Biochemist: What is the target, and where does the binder sit?

Structural biologist: It is BET3, a subunit of the trafficking protein particle complex. A 63-residue minibinder covers a largely hydrophobic helical surface and an adjoining strand. All structures and outcomes here are computed predictions, not assay measurements.

Biochemist: The target sequence is: MVSTTQSRSLKAMGEEIWKNKTEKINTELFTLTYGSIVAQLCQDYERDFNKVNDHLYSMGYNIGCRLIEDFLARTALPRCENLVKTSEVLSKCAFKIFLNITPNITNWSHNKDTFSLILDENPLADFVELPMDAMKSLWYSNILCGVLKGSLEMVQLDCDVWFVSDILRGDSQTEIKVKLNRILKDEIPIGED

The starting binder is: QLKISVLILRLFIFLMLEYLRNRPNYEETKEKIKEIVREEIEKAKKEGDEEEVKFLEKILEKI

The first variant has L2→F, I4→F and V6→I. These binder residues make backbone hydrogen bonds to BET3's T27, I25 and E23, respectively. What happens?

Structural biologist: Predicted affinity falls sharply, and no reliable binding pose emerges. The added bulk may disrupt the backbone pairing. The starting design remains our template, the best so far.

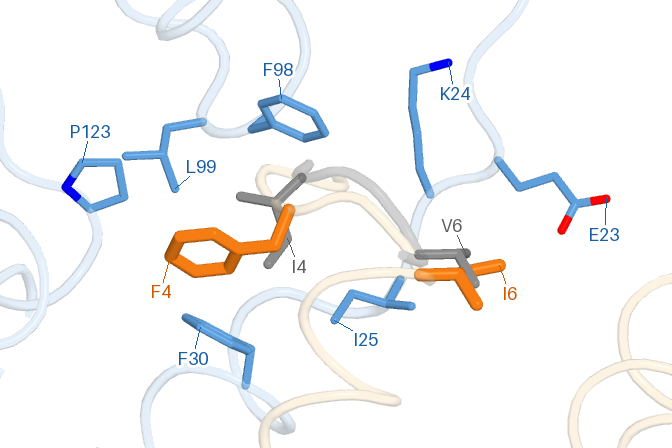
I4→F and V6→I near BET3's E23, I25 and F30, with old side chains gray, new ones orange and target residues blue. Here and below, any dashes link polar atoms that lie close in one sampled model; the description keeps to bonds found in a majority of the models.

Biochemist: What about L7→Y, Y19→D and N25→H? On BET3, the leucine touches L67 and D70, the tyrosine M59 and N62, and the asparagine Q40 and D44.

Structural biologist: Predicted affinity rises greatly, making this the template. Binder Y7 adds target F98, D19 hydrogen-bonds to target H55, and H25 keeps target Q40. Aromatic packing and the new bond may both help, but their effects aren't separated.

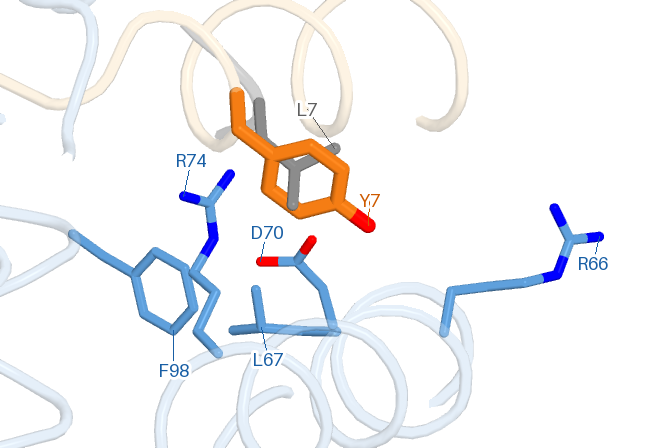
L7→Y beside BET3's L67, D70 and F98.

Biochemist: Next come K3→L, F12→W and L15→D. The lysine lies against BET3's W18, K24 and I25, the phenylalanine against F30, I63 and I143, and the leucine against I63 and R66.

Structural biologist: There is a large fall in predicted affinity, although binder W12 reaches more neighbors and D15 forms a salt bridge with target R66. Tryptophan may crowd the pocket, and aspartate puts charge beside hydrophobic target I63.

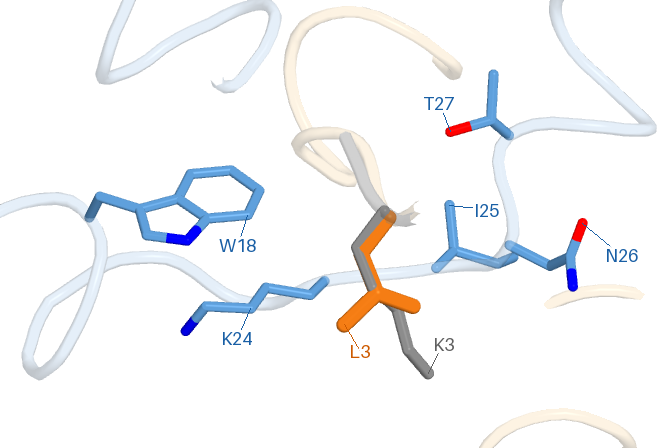
K3→L beside BET3's W18, K24 and I25.

Biochemist: And Y7→D, F12→Y and I13→T? Besides that pocket, this affects the tyrosine on BET3's L67, D70 and F98, and the isoleucine on L29 and T33.

Structural biologist: Modelled affinity falls steeply. Binder D7 pairs with target R74 but approaches the like-charged D70. Binder Y12 bonds to the target's Y34 backbone, and T13 has no lasting contact. Repulsion and lost hydrophobic packing are plausible causes.

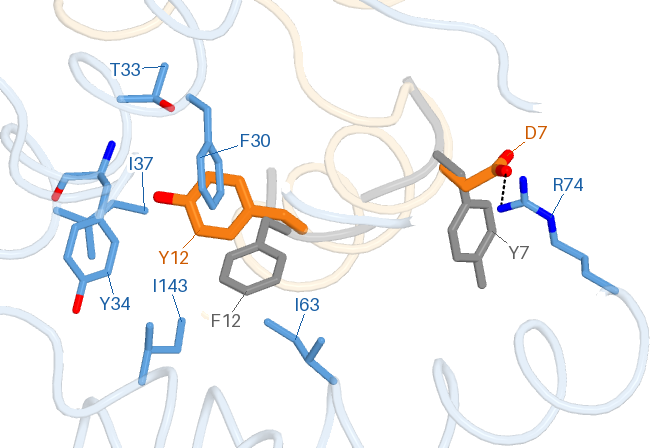
F12→Y and Y7→D with BET3's F30, Y34 and R74.

Biochemist: Suppose F12→Y comes with I36→V and E40→R? The isoleucine meets BET3's L29 and L32, and the glutamate sits near its similarly charged E28.

Structural biologist: Predicted affinity falls a long way. Binder R40 gains a salt bridge to target E28, and Y12 bonds to target T33 and Y34. Those bonds may not repay the cost of burying a hydroxyl.

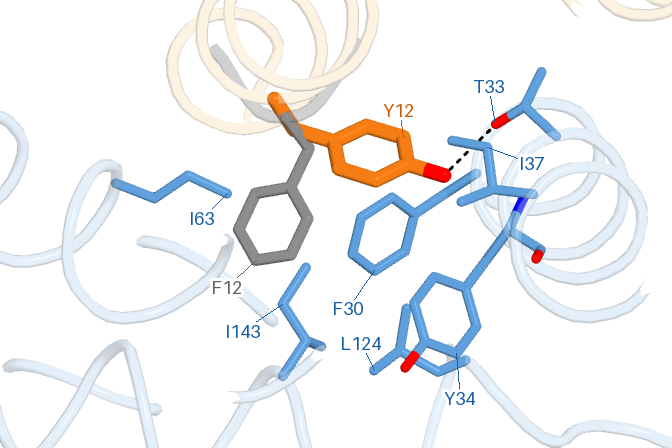
F12→Y among BET3's F30, T33, Y34 and I143.

Biochemist: How about L9→M, M16→K and E18→D? The leucine contacts BET3's I25, L29 and F30, and the methionine Y34, I37, M59 and I143. The glutamate has no steady partner.

Structural biologist: Computed affinity falls heavily, and the binder can't be placed with confidence. I suspect lysine's charge in a hydrophobic patch, though there are no contacts to confirm it.

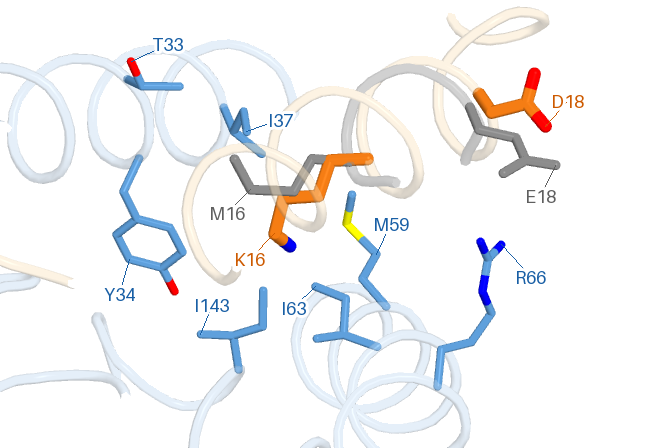
M16→K and E18→D near BET3's Y34, I37 and M59.

Biochemist: What of V6→A, I8→A and E40→Q? The valine touches BET3's E23, K24 and I25, the isoleucine L67, F98 and L99, and the glutamate E28 and L29.

Structural biologist: Predicted affinity holds about level, so the template stays. Binder A6 keeps its backbone bond, while A8 retains only target F98. Relieving repulsion with target E28 might offset the lost packing.

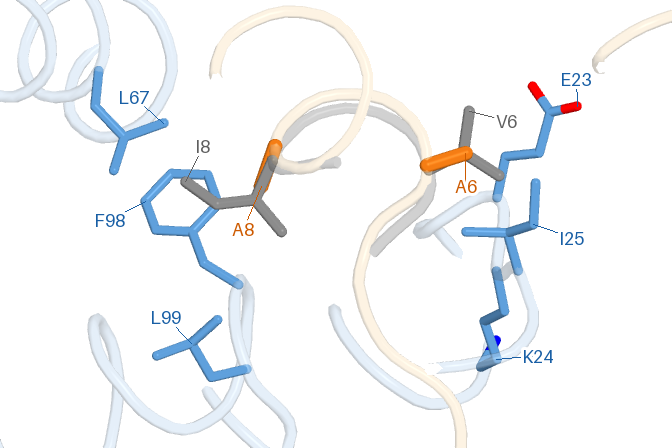
V6→A and I8→A near BET3's E23, I25 and F98.

Biochemist: Then L9→Y, F12→V and R23→V? The first two share BET3's F30, and the arginine forms a salt bridge with its D44.

Structural biologist: That brings a steep fall in predicted affinity. Binder Y9 bonds to target T33, but V12 reaches only target F30, and the salt bridge disappears. Valine probably leaves the pocket underfilled.

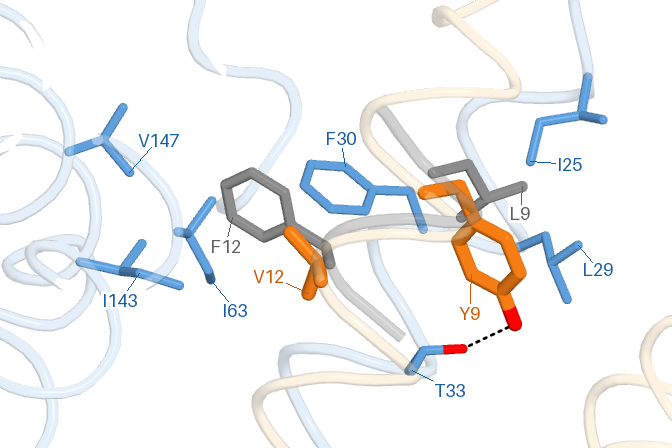
L9→Y and F12→V with BET3's F30, T33 and I63.

Biochemist: And I4→M, K32→N and I33→K? The first isoleucine nestles among BET3's T27, F30, L99 and P123, the lysine grazes S36, and the second isoleucine covers T33 and I37.

Structural biologist: Modelled affinity falls far below the template's, with no dependable pose. Placing charge against target I37 could be costly, but that is inference.

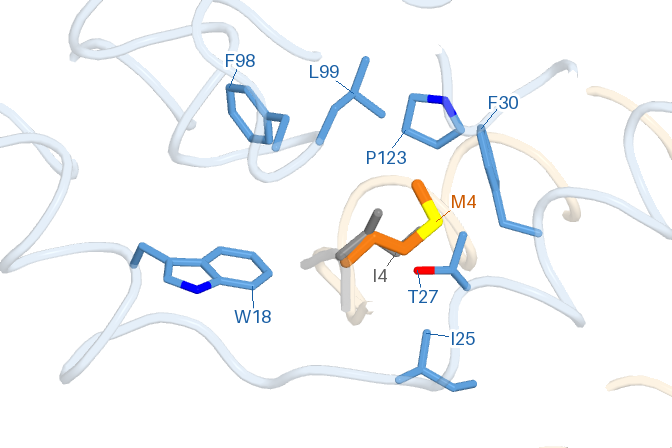
I4→M among BET3's T27, F30, L99 and P123.

Biochemist: Consider F12→M, L20→V and E52→N. The phenylalanine fills its pocket, the leucine meets BET3's I37 and M59, and the glutamate I25 and N26.

Structural biologist: Little changes in predicted affinity, and the template stands. Binder M12 keeps the same pocket partners, V20 shifts to target Q40, and N52 only brushes the target. Flexible, nonpolar methionine seems a workable substitute for phenylalanine.

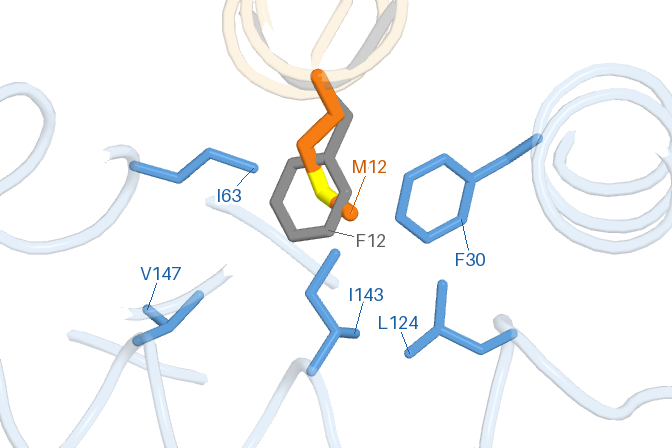
F12→M among BET3's F30, I63 and I143.

Biochemist: What follows from L9→W, D19→Y and L56→W? Both leucines touch BET3's I25, and the aspartate bonds to its H55.

Structural biologist: Predicted affinity falls sharply. Both tryptophans contact target I25 and L29, while the restored tyrosine loses the H55 bond. That loss, or crowding by the large rings, could be responsible.

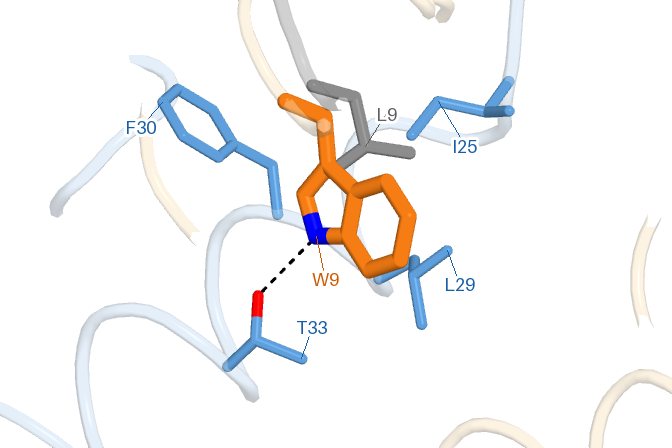
L9→W beside BET3's I25, L29, F30 and T33.

Biochemist: And I4→M, S5→R and V6→N? Their backbones pair with BET3's I25, F98 and E23, respectively.

Structural biologist: The fall in computed affinity is large. Those backbone bonds vanish, leaving the new residues touching only target E23. The segment apparently slips out of alignment.

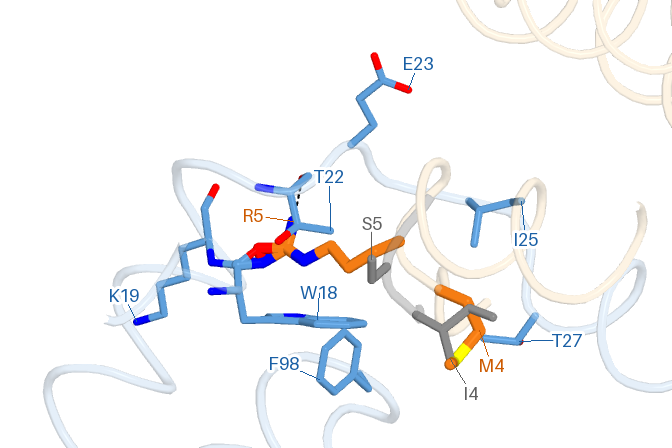
I4→M and S5→R near BET3's E23, I25 and F98.

Biochemist: How do I4→L, I36→W and F55→I fare? The first pairs with BET3's I25, the second rests on L29 and L32, and the third skims I25.

Structural biologist: Predicted affinity is about the same, so they aren't kept. Binder L4 preserves the backbone bond and most packing, W36 bonds to target S36, and I55 meets target E23 and I25. Leucine seems to keep the strand seated.

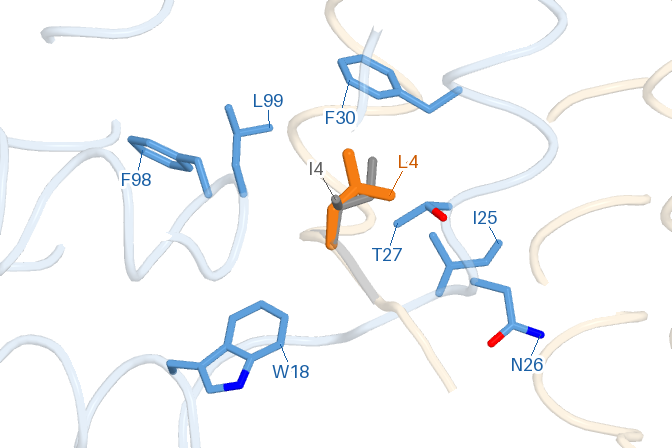
I4→L among BET3's I25, T27, F30 and L99.

Biochemist: What about Q1→F, F12→Y and R23→E? The glutamine hardly reaches BET3's N26, the phenylalanine occupies the pocket, and the arginine pairs with target D44.

Structural biologist: Modelled affinity falls greatly. Binder Y12 again bonds to target T33 and Y34, F1 finds no steady partner, and the new glutamate probably repels target D44. Every variant with Y12 fares poorly, though none isolates it.

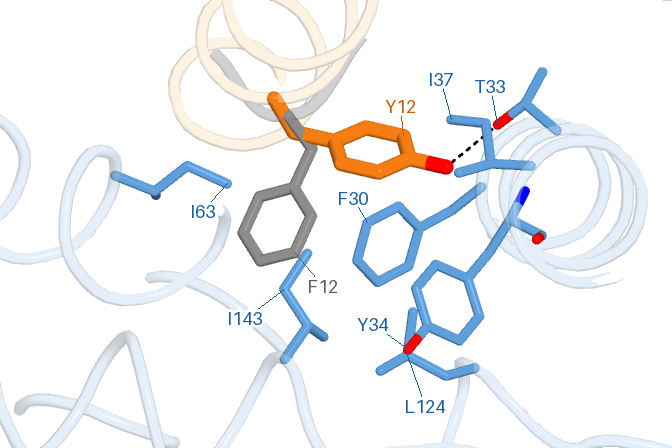
F12→Y beside BET3's T33, Y34 and I37.

Biochemist: And V6→A, I36→L and E52→A? The valine lies along BET3's E23 to I25, the isoleucine contacts L29 and L32, and the glutamate bonds to N26.

Structural biologist: Predicted affinity rises, and this becomes the template. Binder A6 keeps its backbone bond and L36 keeps target L32, while binder I4 gains packing on target I25 and E40 takes over the N26 bond. Smaller side chains may let neighbors settle, although V6→A also appears in a variant with no gain.

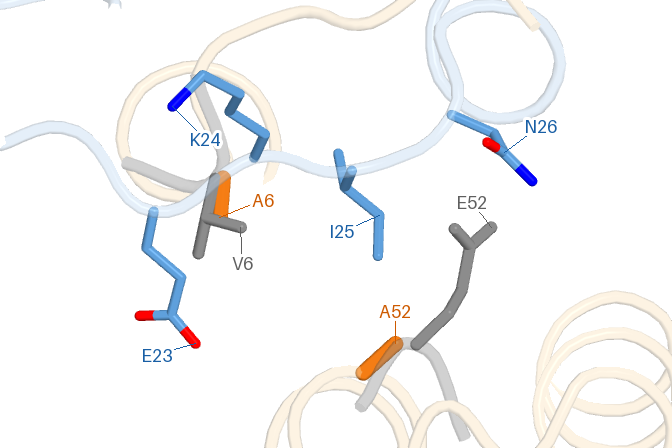
V6→A and E52→A near BET3's E23, I25 and N26.

Biochemist: What about I33→V, V37→T and E61→A? The isoleucine covers BET3's T33 and I37, the valine touches L29, and the glutamate has no regular contact.

Structural biologist: Predicted affinity barely moves, so the template is unchanged. Binder V33 keeps only target T33, T37 still meets target L29, and A61 stays clear. These positions seem to tolerate modest changes.

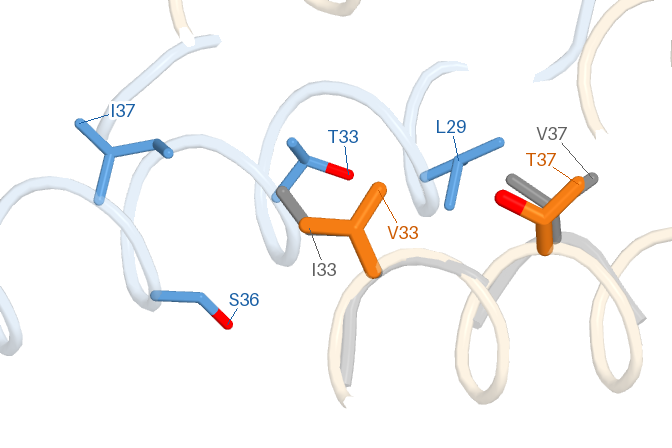
I33→V and V37→T near BET3's L29, T33 and I37.

Biochemist: Which design is best overall?

Structural biologist: The one carrying V6→A, L7→Y, Y19→D, N25→H, I36→L and E52→A, with a confidently modelled interface and predicted affinity far above the start: QLKISAYILRLFIFLMLEDLRNRPHYEETKEKIKELVREEIEKAKKEGDEEAVKFLEKILEKI

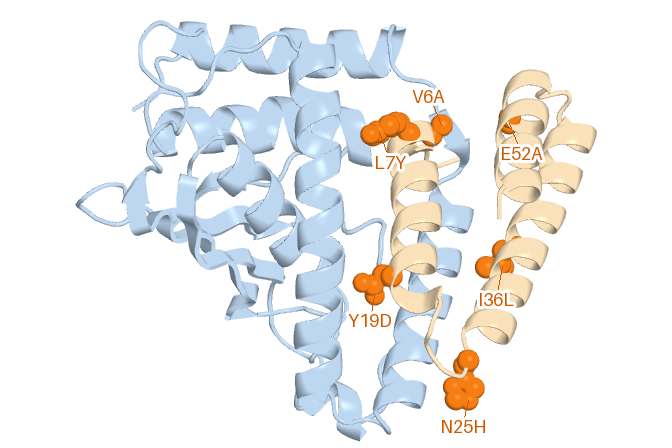
The final complex, with BET3 pale blue, the binder pale orange and side chains that differ from the start as orange spheres.

Biochemist: So what does BET3 want from a binder?

Structural biologist: Since the mutations come in groups, individual preferences are inferred. The predictions favor intact backbone pairing through binder positions 2 to 6, with isoleucine or leucine at 4 and a small nonpolar residue at 6. They favor a hydrophobic helix face built on L9, F12 and M16, with methionine tolerated at 12. Around it, they favor binder Y7 against target F98, D19 by target H55, and R23 opposite target D44. They argue against charge on the hydrophobic face, large rings at 9, and oversized, undersized or hydroxyl-bearing side chains at 12, even when these add hydrogen bonds.